# A minibinder against ribosomal protein bS6

Our target was small ribosomal subunit protein bS6 from Candidatus Roizmanbacteria.

Target sequence: MSTFEFTFLVDDQKSIKAVEDILALYKGKKVTEESLGKRLLEYPIDKKTSAEYFVWQIELDKASVKEFKQKLNFDKVVMRYLLLQKNLKKTLKKAK

Starting binder: GKEEIEKYLKLLKKESLYEMIMVESFLEAFNDKEMIEFIIKKLKEYRKEIKNPYVKEIVDQFIREKEEMLEELQ

In silico complex, binder last:
Amino acid sequence: MSTFEFTFLVDDQKSIKAVEDILALYKGKKVTEESLGKRLLEYPIDKKTSAEYFVWQIELDKASVKEFKQKLNFDKVVMRYLLLQKNLKKTLKKAK
Amino acid sequence: GKEEIEKYLKLLKKESLYEMIMVESFLEAFNDKEMIEFIIKKLKEYRKEIKNPYVKEIVDQFIREKEEMLEELQ
Repeated sequence: MSTFEFTFLVDDQKSIKAVEDILALYKGKKVTEESLGKRLLEYPIDKKTSAEYFVWQIELDKASVKEFKQKLNFDKVVMRYLLLQKNLKKTLKKAK
Repeated sequence: GKEEIEKYLKLLKKESLYEMIMVESFLEAFNDKEMIEFIIKKLKEYRKEIKNPYVKEIVDQFIREKEEMLEELQ
């Protein structure tokens, strides 16, 4: 299990549940969550001009990352996302 | 093309979360060895100009992911 910072953009509250379901499908765990609020997009995504930004800290097996991303892309549950793996040494210090 | 890749990767210099998210989506489209090599070159180049440590971490991950893809193609 590795720790990731998962940032994603949605335009529908139902997408949040879908993201949780996909995370659970790959045995991932949401550790923390934060909303950065609804923001205007610098340029439109699929004719949308705003989105709600979320930043979650998640635990996910590194071997599952590719499949997790593929599932997100295939189901189109979010508008865009960024998955950043956190340094394991930093994560252990913070968790202790 | 290479010109389009360079134009898009210049967005990294804005050092903003929105641009990082957009660049990740763009980079997912490339499976070609020549283009991946070019992307790695430019990422390393622009990485030198990045001041924000959080953005550096993101760019370093982009580089690692593309280097892994390149090794798989060989």

Every structure and every shift in binding was predicted by computer, and none was checked by measurement.

## Binder helices 2 and 4

The first variant combined E24R and Q61A. Binder Glu24 had formed a salt bridge with target Lys69 and touched Leu82, while binder Gln61 had hydrogen-bonded to the target backbone at Leu83 and Gln85 and touched Leu84. The pair left the predicted hold looser than at the start. No reliable pose emerged, so contacts could not explain why.

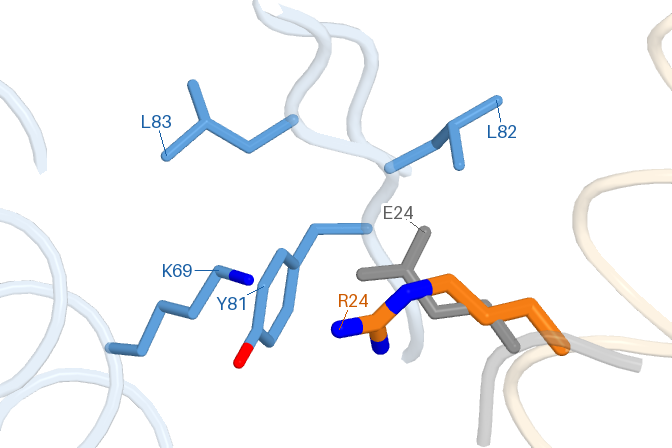
E24R beside target Lys69, Tyr81, Leu82 and Leu83, with the old side chain gray, the new one orange and target residues blue. Each close-up shows one of several predicted models, with close polar atoms joined by dashes; a bond that most other predictions lack is treated as absent in the text.

Next came E19V with I58L. Binder Glu19 had sat near the like-charged target Glu42, and binder Ile58 against target Leu82 and Leu84. This variant was predicted to bind more loosely than the starting design. Its placement was also uncertain, leaving the cause open.

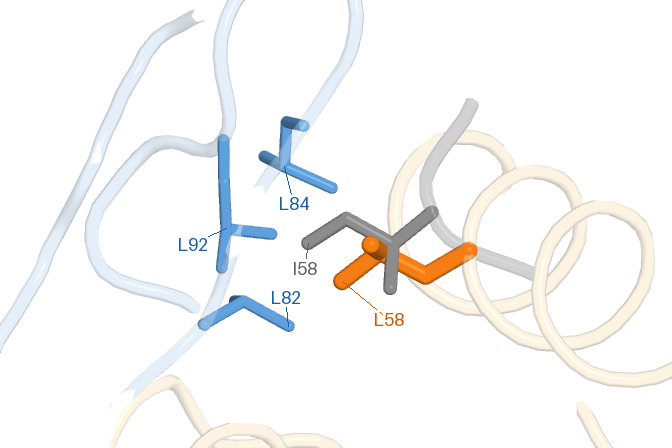
I58L with target Leu82, Leu84 and Leu92.

Q61N shortened the binder amide that bonded to the backbone of target Leu83 and Gln85. Predicted affinity increased, and this became the running best. Asn61 kept those bonds, binder Glu24 gained one to the backbone of target Leu83, and binder Glu68 paired with target Lys62. The shorter side chain perhaps let both helices settle closer.

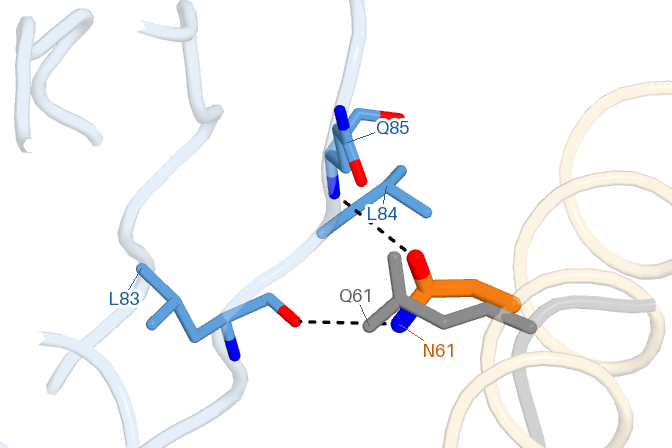
Q61N with target Leu83, Leu84 and Gln85.

## Helix 2 and the surface around target Tyr81

E28D shortened a binder acid that had formed a salt bridge with target Lys69. The model said this weakened the interface. Asp28 only grazed target Lys69 and Tyr81, suggesting that a shorter acid reached the lysine less readily.

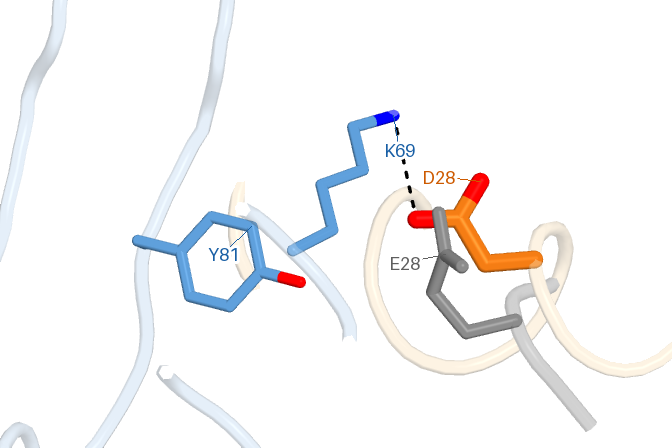
E28D with target Lys69 and Tyr81.

L17H, I21V and E24V came together. On the target, binder Leu17 had brushed Thr7 and Leu82, binder Ile21 had covered Arg80 through Leu82, and binder Glu24 had engaged Lys69, Leu82 and the Leu83 backbone. The computed hold was far looser than the running best's. His17 and Val21 found extra contacts, but Val24 lost the salt bridge and backbone bond, and binder Tyr18 let go of target Glu42 and Tyr43. Those losses probably outweighed the gains.

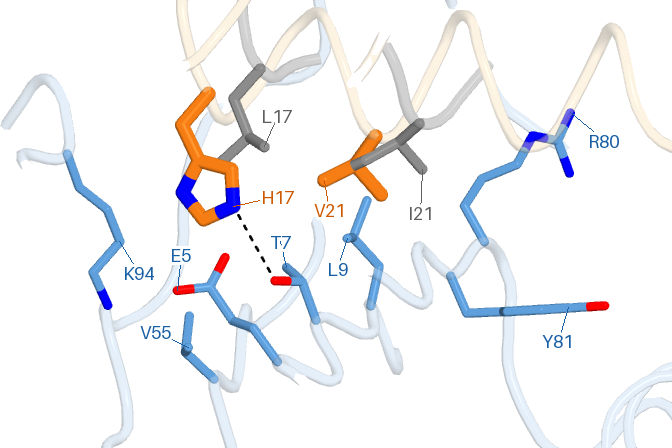
I21V and L17H among target residues including Thr7, Leu9, Arg80 and Tyr81.

E24Q with E28D changed the helix 2 acids that had paired with target Lys69. With both in place, the binder was expected to bind more loosely. Gln24 kept its backbone bond without the salt bridge, Asp28 did reach the lysine, and helix 4 lost some packing against target Leu84. The missing charge may have mattered, although E28D alone had already been unfavorable.

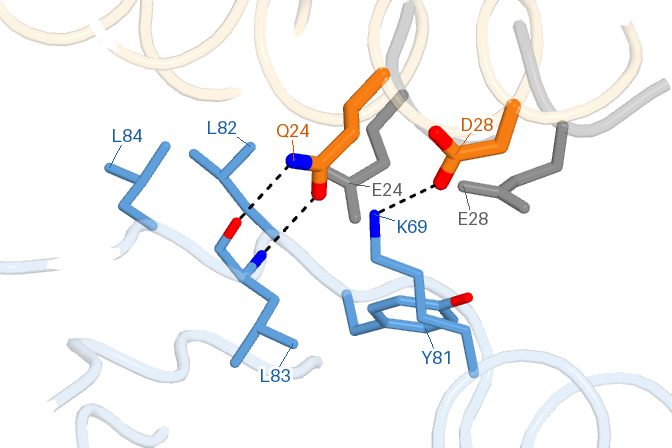
E24Q and E28D with target Lys69 and Tyr81 through Leu84.

Then came I21M, E28D and M69E. Binder Ile21 had rested on target Arg80 through Leu82, binder Glu28 had paired with target Lys69, and binder Met69 had made no lasting contact. Predicted affinity rose, and all three entered the running best. Met21 extended to target Thr7, Phe8 and Leu9, Asp28 hydrogen-bonded to target Tyr81, and Glu69 stayed unengaged. Methionine's reach plausibly helped, but its contribution was not isolated.

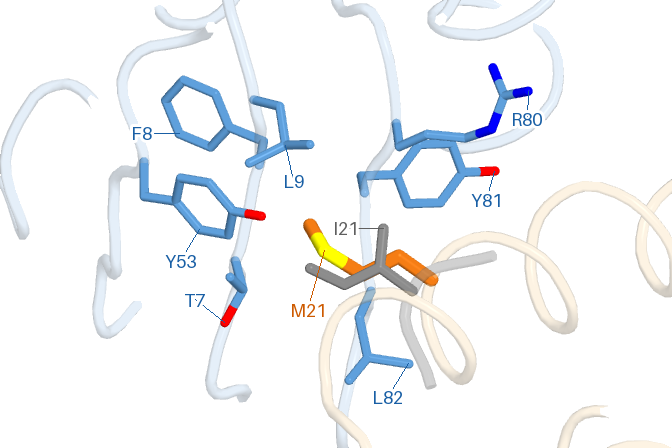
I21M among target residues including Thr7, Phe8, Leu9, Arg80 and Tyr81.

## The target's Glu42 loop and the strands carrying Glu5 and Leu84

Y18Q was paired with F30I. Binder Tyr18 had touched target Leu9, Leu41 through Tyr43, and Ile45, bonding to the Tyr43 backbone; binder Phe30 had no regular target partner. The modelled interface strengthened, and both substitutions were kept. Gln18 bonded to the backbone of target Glu42 as well as Tyr43, and binder Ser16 also bonded to Glu42. Better polar pairing with the loop seemed a likely reason, though Ile30 could have acted indirectly.

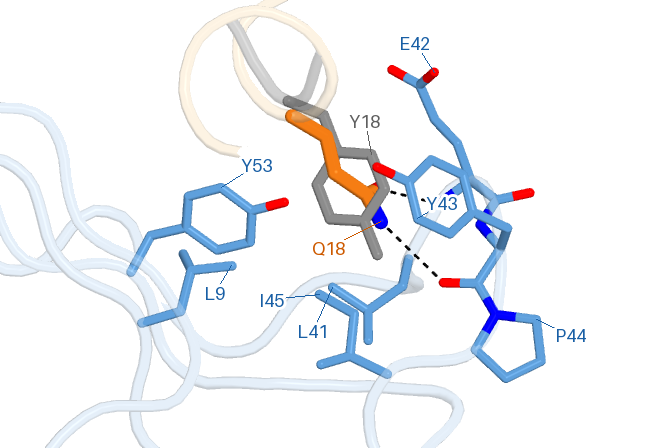
Y18Q among target residues including Leu41, Glu42, Tyr43 and Ile45.

S16N and Y54D followed. Binder Ser16 had bonded to target Glu42, while binder Tyr54 had bonded to target Glu5 and leaned on Leu84. The pair loosened the predicted hold. Asn16 scarcely reached its partner, Asp54 made no lasting contact, and binder Asn61 lost its bond to target Leu83. An acid was probably a poor neighbor for target Glu5.

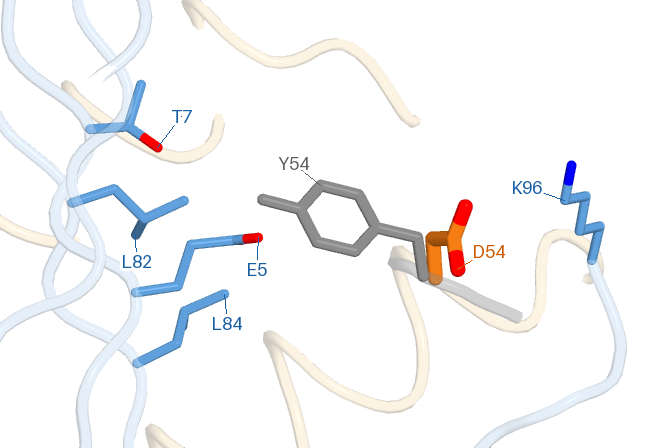
Y54D among target residues including Glu5, Leu84 and Lys86.

L17F and Q18I replaced binder Leu17, then against target Tyr53, and the glutamine that bonded to the target loop's backbone. This variant was predicted to bind far more loosely. Phe17 met target Thr7 and Leu82, Ile18 touched only target Ile45, and binder Ser16 lost its bond. Isoleucine's side chain cannot hydrogen-bond, which may have helped release the loop.

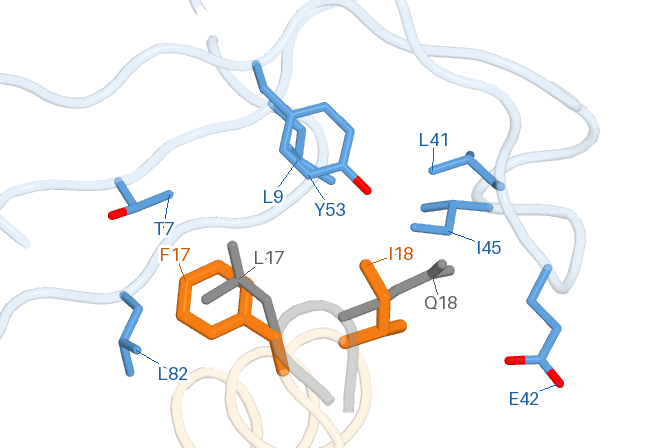
Q18I and L17F among target residues including Thr7, Glu42, Ile45, Tyr53 and Leu82.

Y54R, N61D and E68L changed binder residues that had engaged, respectively, target Glu5 and Leu84, the Leu83 and Gln85 backbone, and Lys62. Computed affinity fell below the running best's. Arg54 paired with target Glu5 but approached the positive Lys86, Asp61 lost the bond to target Leu83, and Leu68 touched target Lys62 without a salt bridge. Any of these could have contributed.

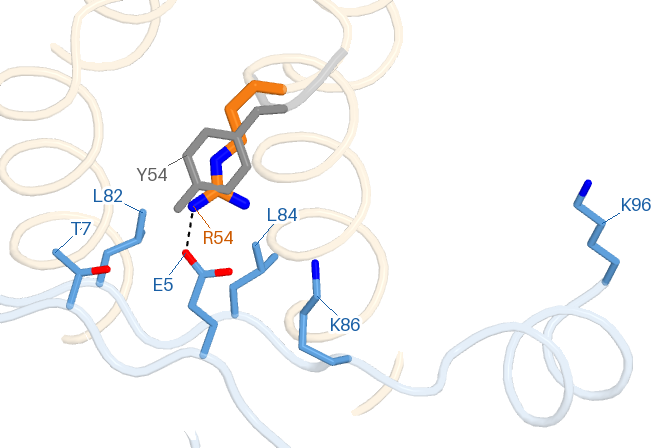
Y54R among target residues including Glu5, Leu84 and Lys86.

E57W replaced a binder acid that had touched target Leu84 and paired with Lys86. The model reported a weaker interface. Trp57 spread over target Glu5, Leu84 and Lys86, but the salt bridge disappeared, binder Tyr54 left target Leu84, and binder Asn61 lost its bond to target Leu83. The bulky ring probably disturbed its neighbors.

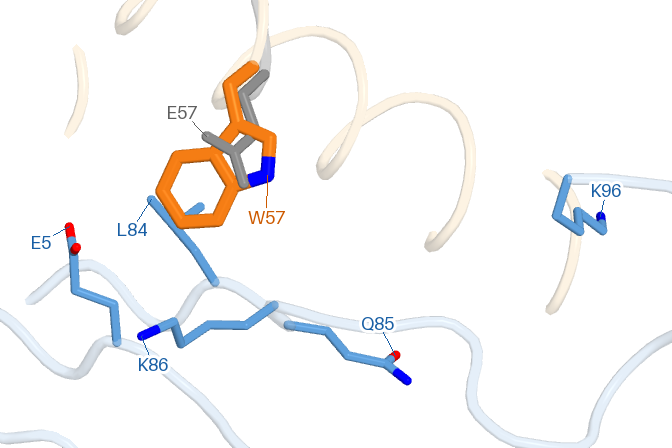
E57W among target residues including Glu5, Leu84, Gln85 and Lys86.

L17Y put an aromatic ring where binder Leu17 had touched target Tyr53. It left the predicted hold looser. Tyr17 lay against target Thr7 instead, and binder Met20 reached target Leu82, shifts that did not clearly explain the loss.

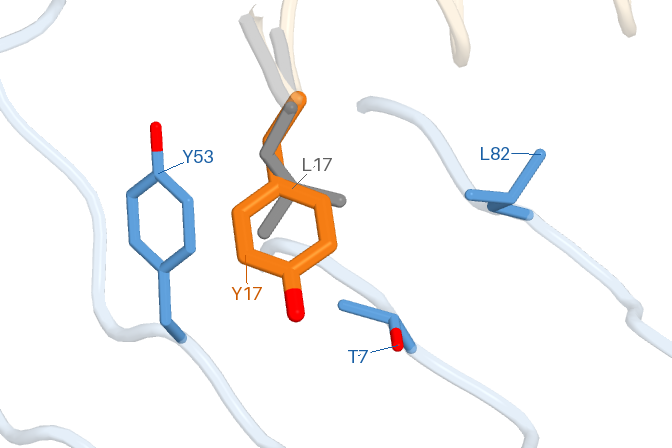
L17Y with target Thr7, Tyr53 and Leu82.

S16N then appeared alone, replacing the serine bonded to target Glu42. The binder was predicted to bind about as before, and the running best kept Ser16. Asn16 only skimmed the glutamate, so that bond seemed dispensable. This pointed to Y54D as the likelier cause of the earlier pair's loss.

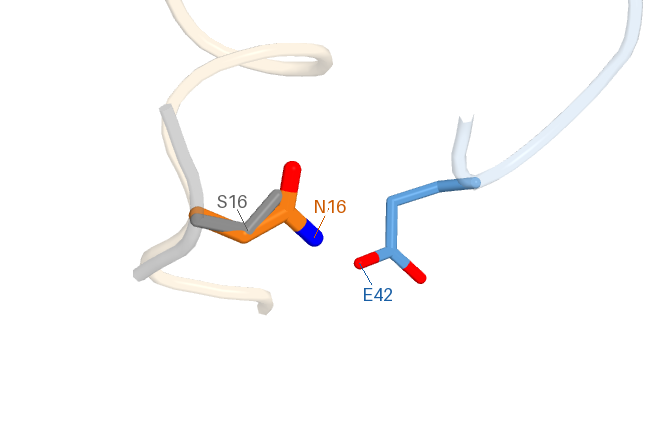
S16N with target Glu42.

## Along the target strand from Arg80 to Gln85

E19D and I58V trimmed two binder side chains: Glu19 had touched target Tyr43 near Glu42, and Ile58 had covered target Leu82 and Leu84. Predicted affinity increased, and both joined the running best. Asp19 hydrogen-bonded to target Tyr43, although the like charge remained nearby, and Val58 kept both leucines. Either the new bond or an easier fit could have been responsible.

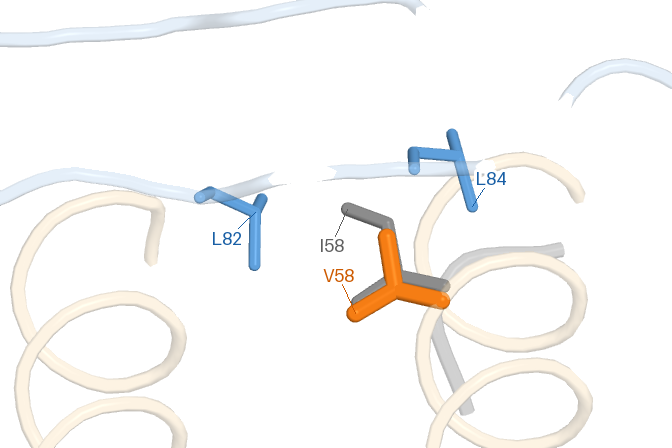
I58V with target Leu82 and Leu84.

M21E introduced a charge where binder Met21 had lain against target Leu9 and Arg80 through Leu82. In the model, the interface weakened. Glu21 touched target Tyr53 but left Leu82 and formed no salt bridge with Arg80. Partly burying an unpaired charge was probably costly.

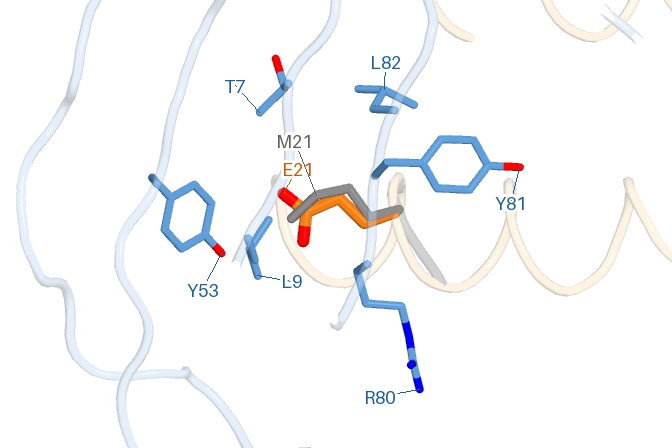
M21E among target residues including Leu9, Tyr53, Arg80 and Leu82.

E24K reversed the charge of binder Glu24, which had paired with target Lys69, touched Tyr81 and Leu82, and bonded to the Leu83 backbone. The predicted hold became far looser. Lys24 kept the packing but faced a like charge and lost the backbone bond, while binder Asp28 and Asn61 also lost hydrogen bonds. Repulsion and the loss of an acceptor likely unsettled this polar network.

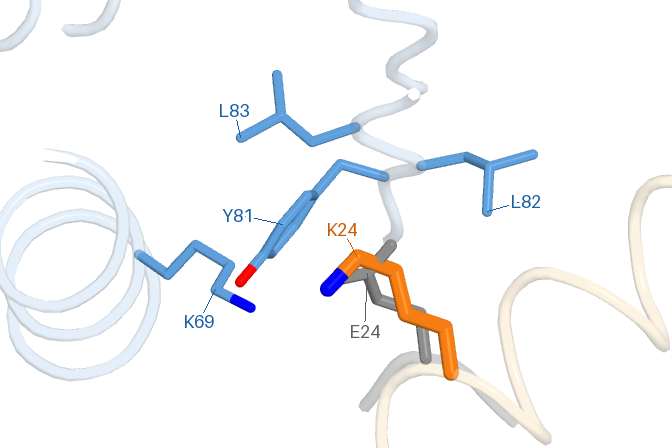
E24K with target Lys69, Tyr81, Leu82 and Leu83.

S25G came with N61L. Binder Ser25 had grazed target Arg80, and binder Asn61 had bonded to the backbone of target Leu83 and Gln85. This variant was predicted to bind far more loosely. Gly25 had no stable partner, and Leu61 only rested against target Leu84. Losing the backbone bonds probably hurt, though glycine may also have destabilized helix 2.

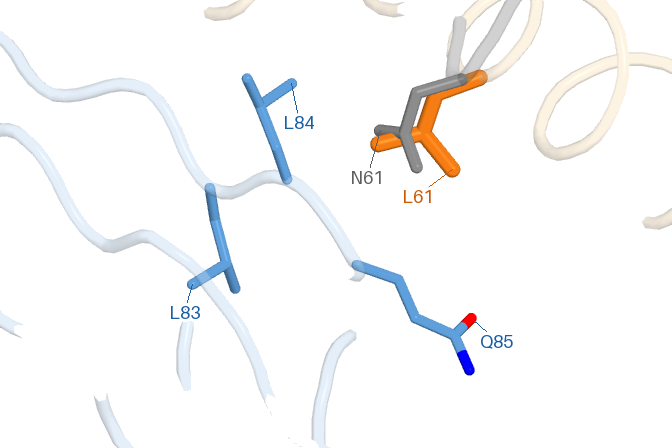
N61L with target Leu83, Leu84 and Gln85.

## The whole interface

The overall best carried Y18Q, E19D, I21M, E28D, F30I, I58V, Q61N and M69E. It was predicted to bind far better than the start, with a confidently modelled interface.

Final binder: GKEEIEKYLKLLKKESLQDMMMVESFLDAINDKEMIEFIIKKLKEYRKEIKNPYVKEVVDNFIREKEEELEELQ

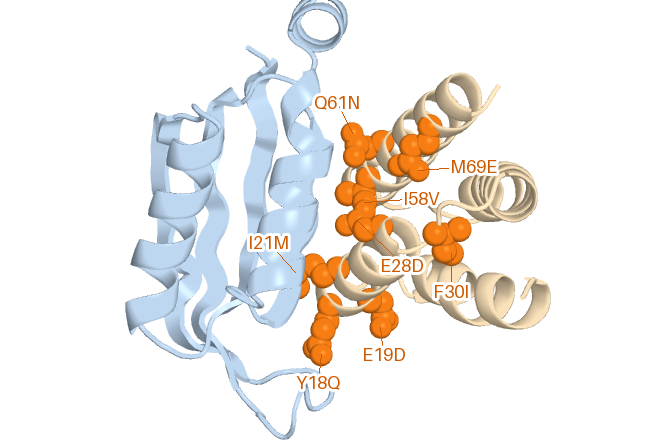
The final complex, with the target pale blue, the binder pale orange and side chains differing from the start as orange spheres.

So what did this target want? The predictions favored polar binder side chains that could bond to its exposed backbone: Gln18 at target Glu42 and Tyr43, Asn61 at target Leu83 and Gln85, and Glu24 at target Leu83. They also favored designs with acids facing the target's lysines: binder positions 24, 28 and 65 toward Lys69, 57 toward Lys86, and 68 toward Lys62.

Between those anchors, the preferred design placed nonpolar binder side chains, Leu17, Met21, Val58 and Phe62, on the target's strands, while binder Tyr54 combined packing against target Leu84 with a hydrogen bond to Glu5.

The predictions argued against a positive charge at binder position 24, an acid at 21, and large rings at 17 or 57. Variants that removed the amides at 18 or 61, or the tyrosine at 54, also fared worse, though always alongside other substitutions. Extra packing generally did not make up for a lost salt bridge or backbone hydrogen bond.